Side-chain variants of a minibinder against a bacterial winged helix protein

A binder at this site had to accommodate exposed backbone groups, charged side chains and hydrophobic surface in close proximity, while compensating for the water it displaced from the polar groups. The target, a bacterial winged helix DNA-binding domain-containing protein, presented this mixture along its N-terminal loop and the neighboring helices. The binder was a 92-residue miniprotein that faced the site with two helices. Nothing was measured experimentally: all structures and effects on binding were computed predictions.

Target sequence: MSGLDPAIHAVTRLELCGLLAPVDHAEFSFLRERLKVSDSVLSKHAKALEQVDYLRIDKVTRNARQRTLLSLTPAGRHAFREHVAELRRLASIADASHEVAG

Starting binder sequence: HRPMTPRERRIHRIYKGFIRDFLDDLRDFLAARARARARGMTEDERRRYARVGRLYRVQAYALYLAMLRDGQTELARAFARRFRALARKAAQ

Computed backbone of the complex, before any changes:
């Protein structure tokens, strides 16, 4: 079997993990703005990562407003590091030879 | 032209799932980029779309290689054709 993680193979999920890795948590709206996706697209990817226990979704109330916070679990942080390591190994090959799109 | 073993069928199903998730995500990205182009992209948006586009190419190649390593050559080739077709259409 390949060492690639199917939960992080989609690029939007990879980017989401990359934004969450250096922090304890981030607001959903901040992540949506940085990823340049719709609410529904981000929610889809966050739910997919939550289903495999890579991401935690917390609803908190602050100043009478409900906010949604996302964070990586320890399993998600580990999976992200392993996936990036595999991508780095493969990327040197890809840069040398790939013309997938114009 | 041998029939697949049960193990080979399981691996095949797993990679079909990976391909589906990857291509669905790619289509969402291309649609978002097309909308941003229609509105007029800022320079920051342009740089981000270019960077993310490179990630799709690297991830596509990684998936292709993983399929070859796991004996899924025909599936890998079909994936590569679909990826290139989507990328070419989006470049028009």
């Amino acid at each position: 079997m390949s060492g690639l993680d199917p939960a992080i193979h989609a690029v939007t999920r990879l980017e989401l993990c990359g934004l969450l890795a250096p922090v304890d948590h981030a607001e959903f709206s901040f992540l949506r703005e940085r990823l340049k996706v719709s609410d529904s697209v981000l929610s889809k990817h966050a739910k997919a990562l939550e289903q495999v226990d890579y991401l935690r979704i917390d609803k908190v109330t602050r100043n009478a407003r409900q906010r949604t916070l996302l964070s990586l679990t320890p399993a998600g942080r580990h999976a992200f590091r392993e996936h990036v390591a595999e991508l780095r190994r493969l990327a040197s090959i890809a840069d040398a030879s790939h013309e997938v799109a114009g | 032209h041998r029939p697949m073993t049960p193990r080979e069928r399981r691996i095949h199903r797993i990679y079909k799932g990976f391909i589906r998730d990857f291509l669905d995500d790619l289509r969402d990205f291309l649609a978002a980029r097309a909308r941003a182009r229609a509105r007029g992209m800022t320079e920051d948006e342009r740089r981000r779309y270019a960077r993310v586009g490179r990630l799709y190419r690297v991830q596509a190649y990684a998936l292709y290689l993983a399929m070859l390593r796991d004996g899924q050559t025909e599936l890998a080739r079909a994936f590569a054709r679909r990826f290139r077709a989507l990328a070419r259409k989006a470049a028009q």

Each trial made one mutation in the binder and compared the variant with the running best, initially the starting design. A mutation was carried forward only where this is stated.

Trial 1. Q59K, in binder helix 2, scored far below the starting design. Q59 had hydrogen-bonded to the backbone of target H9 and lay against target V11, L14 and L87. With lysine, the binder could not be placed reliably on the target, so no new contacts could be read. A long, positively charged side chain was probably hard to accommodate in these largely hydrophobic surroundings.

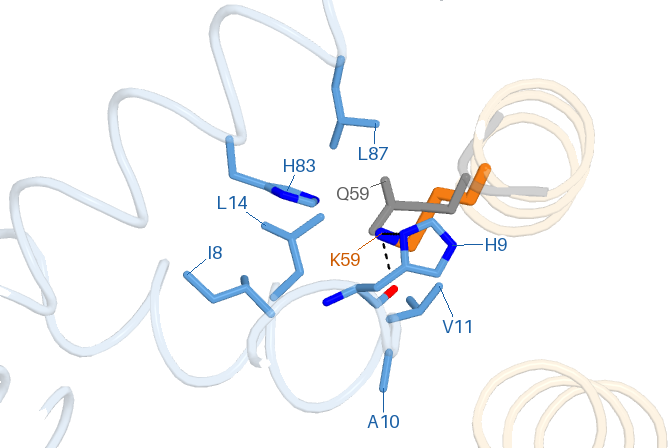
Binder mutation Q59K, with the old side chain in gray, the new one in orange, and target residues including H9, V11, L14 and L87 in blue. Here and below, any dashes link polar atoms that lie close in one sampled model; the text counts only contacts that most of the models share.

Trial 2. F18M, in helix 1, gave a far better predicted binder. Phenylalanine had rested on target P6, whereas methionine reached both P6 and H9. Elsewhere, binder I14 gained contact with target M1, binder Y15 formed a hydrogen bond to target S2, and binder L55 met target E15. The flexible, unbranched side chain may have followed the loop more closely than a rigid ring, letting other residues settle. F18M was carried forward in the new running best.

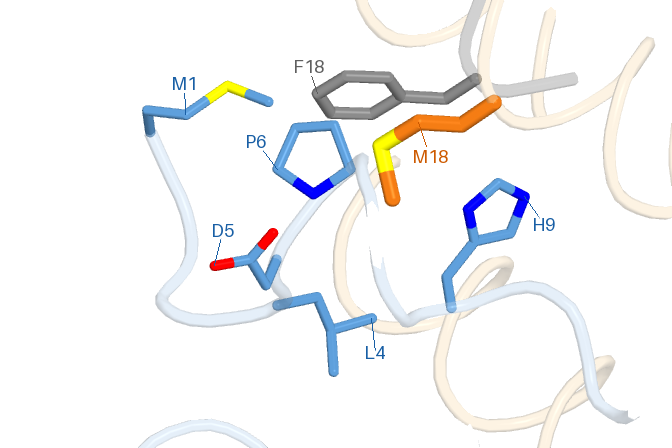
F18M beside target M1, L4, D5, P6 and H9.

Trial 3. With F22I, one turn further along helix 1, the design scored far below the running best. The phenylalanine ring had lain against target H9, which isoleucine only grazed. Both side chains are hydrophobic, so the difference probably lay in shape: the shorter, branched isoleucine lacked the reach and flat face needed to cover the histidine.

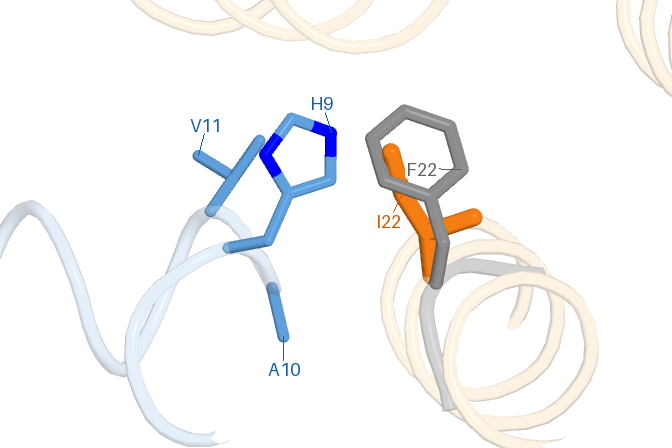
F22I with target H9, A10 and V11.

Trial 4. I11V, earlier in helix 1, scored about level with the running best. Isoleucine and valine both made contact with target M1. Valine is smaller by one methylene group but keeps the same nonpolar, branched character, which apparently sufficed against the end of the target chain.

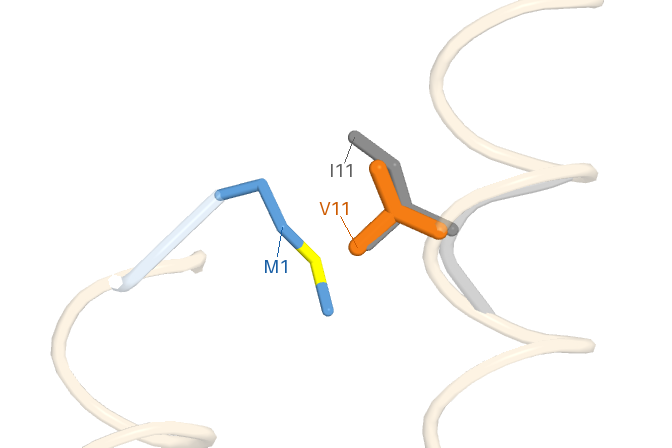
I11V next to target M1.

Trial 5. Q59G, in helix 2, scored above the running best. In the F18M background, glutamine had hydrogen-bonded to the backbone of target H9 and touched target V11, L14 and L87. Glycine gave up those side-chain contacts and bonded to H9 through its own backbone, while binder F22 gained contact with target V11. Taken with the lysine result, this suggested a tight site where close approach of the helix was worth more than a long polar side chain. Q59G joined F18M in the running best.

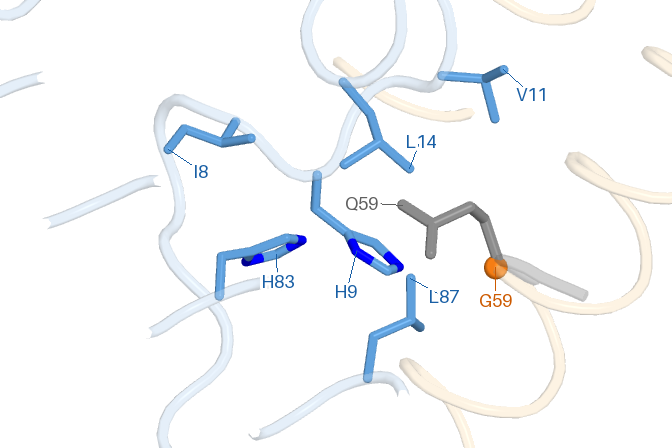
Q59G among target I8, H9, V11, L14, H83 and L87.

Trial 6. R69N, in helix 2, was neither a better nor a poorer predicted binder than the running best. Arginine had formed a salt bridge with target E86, whereas the shorter, neutral asparagine merely brushed target L90. The ion pair apparently added little, as is common when water competes effectively for both charges.

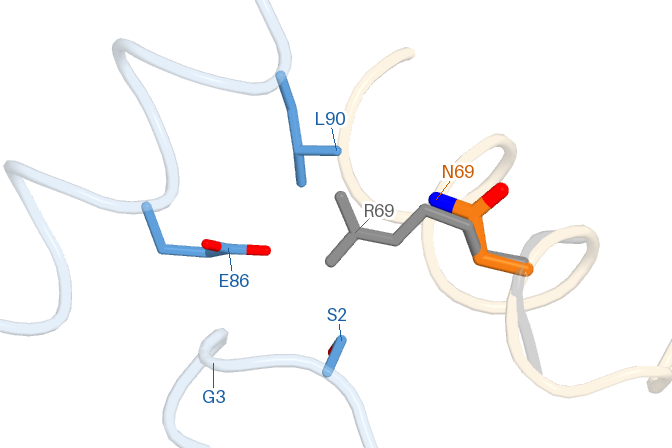
R69N near target S2, G3, E86 and L90.

Trial 7. The helix 1 mutation D25I scored far below the running best. Aspartate had hydrogen-bonded to the backbone of target V11 and T12 and to the side chains of target T12 and H45. The isoleucine variant yielded no dependable model of the complex. Its hydrocarbon side chain could make none of those bonds, and would probably have shielded the target's polar groups from water without offering them a partner.

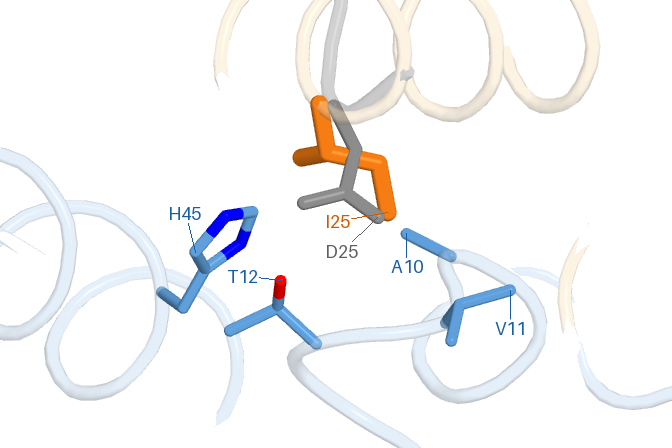
D25I, superimposed on the earlier design's pose, with target A10, V11, T12 and H45.

Trial 8. D21G, also in helix 1, produced a far poorer predicted binder than the running best. The salt bridge from aspartate to target R13 disappeared, leaving glycine in only marginal contact with target A10. Binder D25 also lost its hold on target H45, and binder M18 its contact with target L4. The penalty may have combined the missing charge pair with a loosening of the helix by glycine, although this trial could not separate the two.

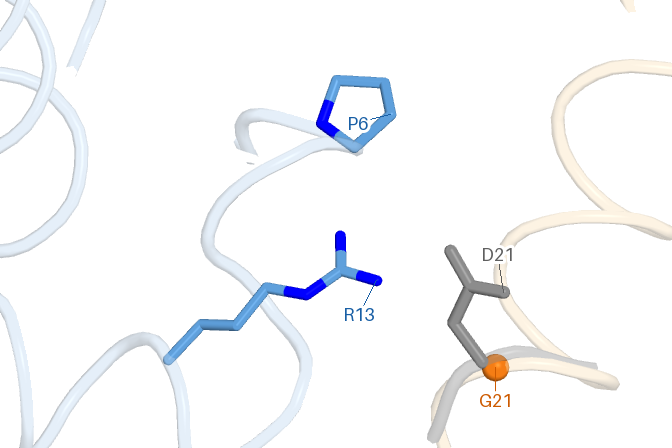
D21G with target P6 and R13.

Trial 9. V58L, in helix 2, scored much the same as the running best. Valine had only skimmed target L87, and leucine made similarly slight contact with target A91. The added carbon did not establish close packing against this target helix, which may explain the lack of effect.

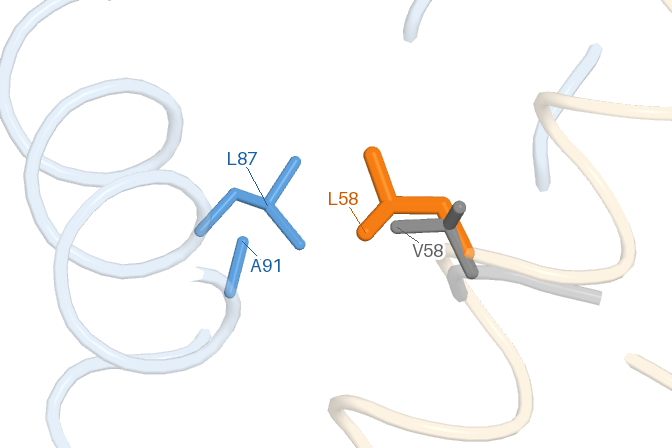
V58L alongside target L87 and A91.

Trial 10. R69H, in helix 2, scored on a par with the running best. The salt bridge to target E86 was lost, and histidine made no persistent contact with the target. As with asparagine, the outcome implied that predicted binding depended little on this side chain.

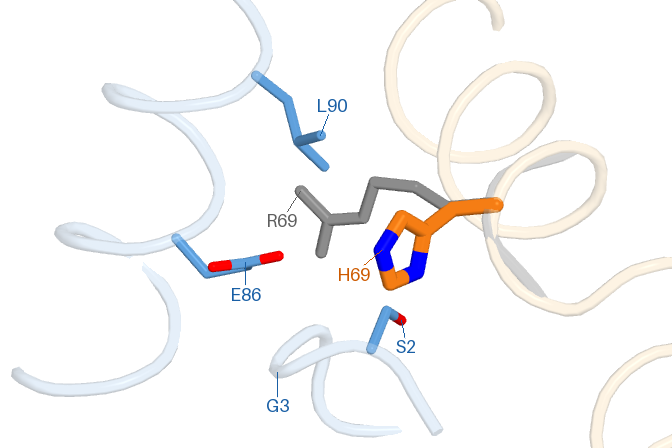
R69H with target S2, G3, E86 and L90.

Trial 11. Reversing the charge at the same position, R69E, left the design about level with the running best. Glutamate placed a negative charge near target E86, the former partner of the arginine, but formed a salt bridge with target R89. The new attraction may have offset the repulsion. Given the asparagine and histidine results, however, the simpler reading was that charge pairing mattered little here.

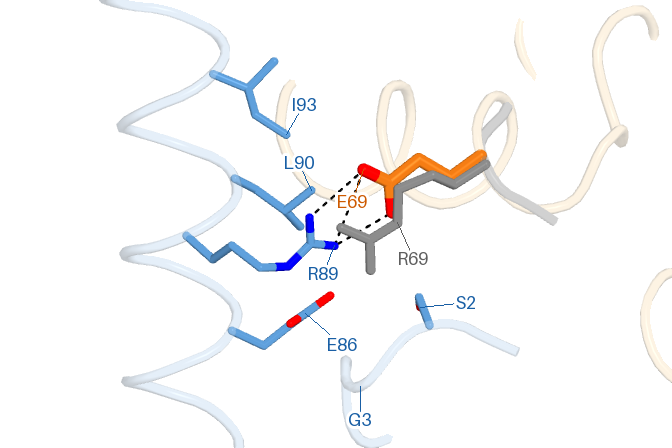
R69E near target residues including E86, R89, L90 and I93.

Trial 12. L63G, in helix 2, gave a predicted binder comparable to the running best. Leucine had leaned on target H9, while glycine scarcely reached target L4 and H9. Binder M18 lost contact with target L4 and binder F22 with target V11, but binder D21 fitted more closely against target R13 and binder L65 met target L90. These shifts may have balanced one another, leaving the leucine dispensable.

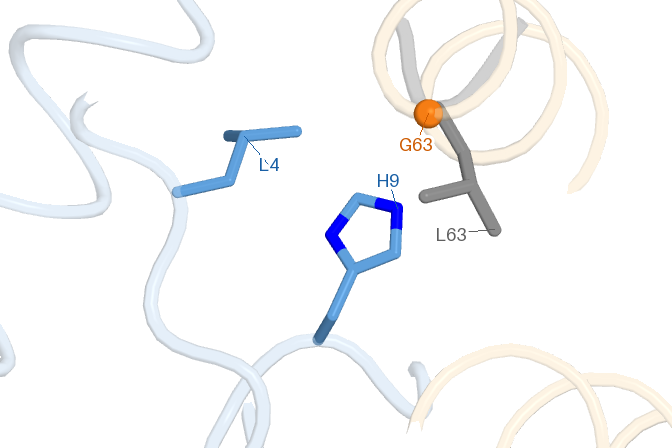
L63G beside target L4 and H9.

Trial 13. Y15W, in helix 1, scored below the running best. Tyrosine had contacted target M1 and hydrogen-bonded to target S2, whereas tryptophan touched both without that bond. Binder I11 and D70 also lost contact with target M1, and D70 no longer bonded to the backbone of target S2. The larger ring probably displaced the target's N-terminus from its other partners.

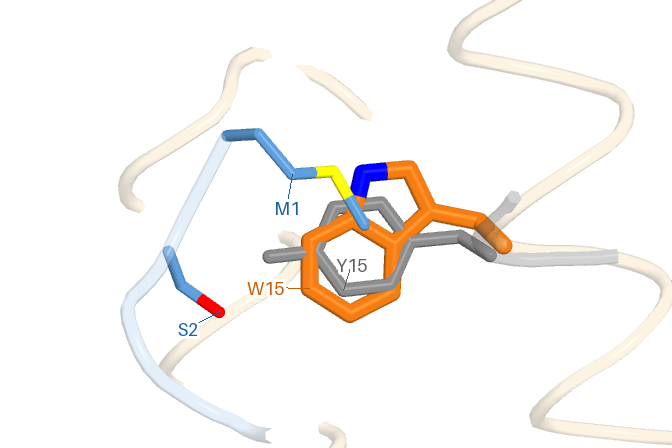
Y15W with target M1 and S2.

Trial 14. With Y61S, in helix 2, the design scored about the same as the running best. Tyrosine had rested against target A94, and serine found no lasting partner. Binder L65 gained contact with target L90, while binder A66 lost contact with target L4. The ring's contact with a small alanine side chain seemed to be either minor or readily compensated.

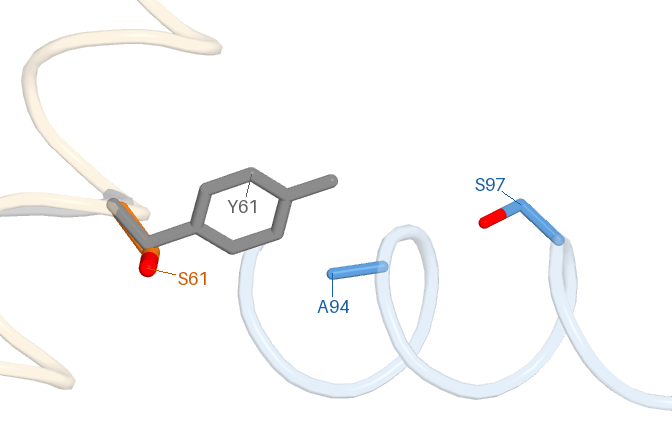
Y61S near target A94 and S97.

Trial 15. L63E, in helix 2, was a far poorer predicted binder than the running best. Leucine had sat against target H9, but no trustworthy bound arrangement emerged for glutamate. Because glycine had been tolerated here, loss of the leucine was an unlikely cause. More plausibly, a carboxylate was costly to bury beside target L4 and H9.

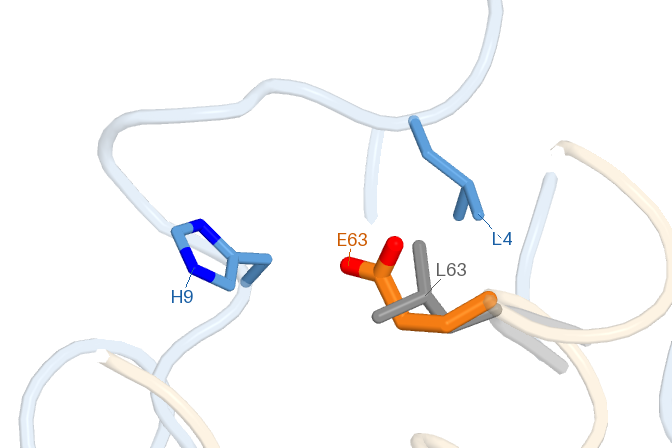
L63E beside target L4 and H9.

Trial 16. Y56F, in helix 2, scored roughly level with the running best. Both rings lay against target V11, suggesting that the nonpolar ring supplied the contact and the hydroxyl was unnecessary. Elsewhere, binder L65 gained contact with target L90 and binder M18 parted from target L4, with no evident net effect.

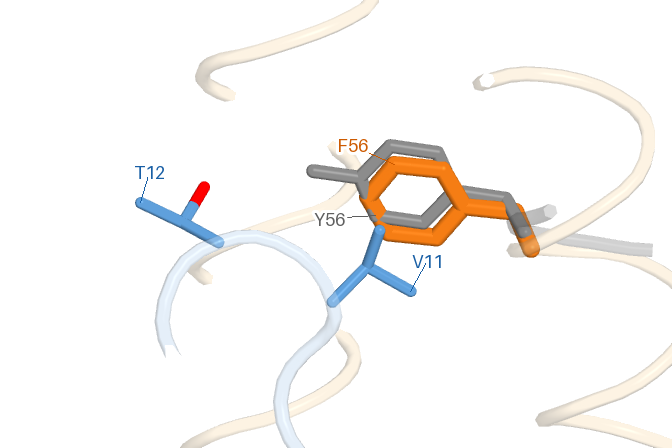
Y56F with target V11 and T12.

Trial 17. L65A, in helix 2, scored neither appreciably above nor below the running best. Leucine had made only glancing contact with target L90, I93 and A94, and alanine remained just within reach of L90. Binder V58 gained contact with target L87, while binder M18 and A66 lost theirs with target L4. The leucine probably had little packing to lose.

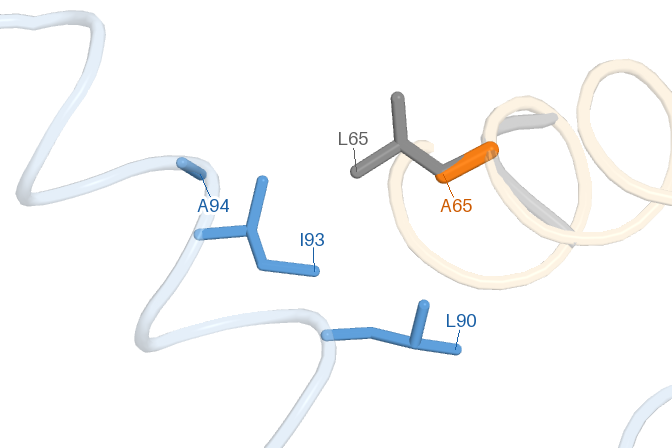
L65A alongside target L90, I93 and A94.

Trial 18. M18Y, in helix 1, scored far below the running best. Methionine had fitted against target L4, P6 and H9, whereas the placement of the tyrosine variant was too uncertain to assign contacts. Phenylalanine had also scored far below methionine, so a rigid aromatic ring probably suited this part of the loop poorly. The hydroxyl may have added further bulk and a polar group with no partner.

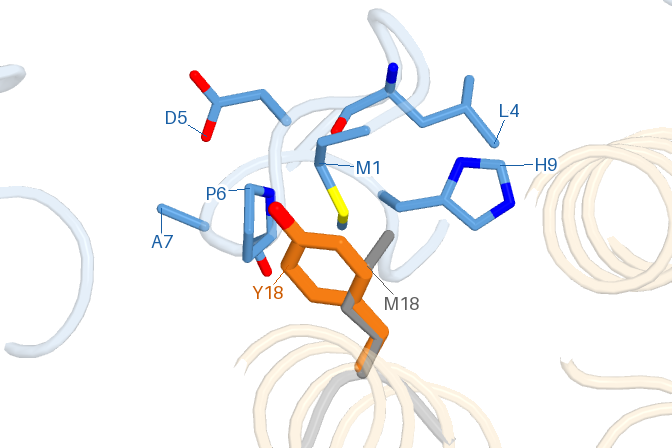
M18Y, superimposed on the earlier design's pose, with target residues including L4, P6 and H9.

The best design overall was F18M+Q59G. It was a far better predicted binder than the starting design, and its interface was modeled with confidence.

Final binder sequence: HRPMTPRERRIHRIYKGMIRDFLDDLRDFLAARARARARGMTEDERRRYARVGRLYRVGAYALYLAMLRDGQTELARAFARRFRALARKAAQ

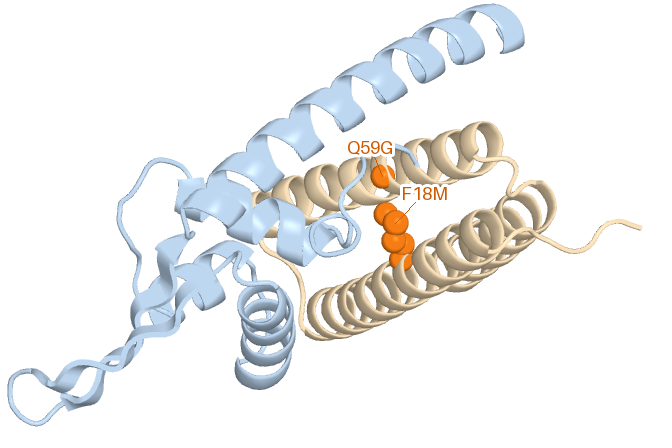
The final complex, with the target in pale blue, the binder in pale orange, and the side chains that differ from the start as orange spheres.

Against this target, the predictions favored a binder whose first helix closely matched the N-terminal loop and the start of the following helix. They preferred flexible methionine at binder position 18, against target L4, P6 and H9, and phenylalanine at position 22, against target H9 and V11. The polar anchors were binder D21, paired with target R13, and binder D25, bonded to the backbone of target V11 and T12 and to the side chains of T12 and H45. Tyrosine at binder position 15 supplied a hydrogen bond to target S2. On helix 2, glycine was the best residue tried at position 59, where the binder backbone met target H9.

The predictions disfavored lysine at binder position 59 and glutamate at 63, both probably burying a charge, as well as aromatic rings at 18, isoleucine at 22, tryptophan at 15 and the tested replacements of either anchoring aspartate. Binder positions 11, 56, 58, 61, 65 and 69 tolerated the substitutions tried without benefit, as did 63 with glycine. The design priorities they suggested were close fit around target H9 and polar partners for target V11 to R13, with much less weight on contacts to the target's C-terminal helix.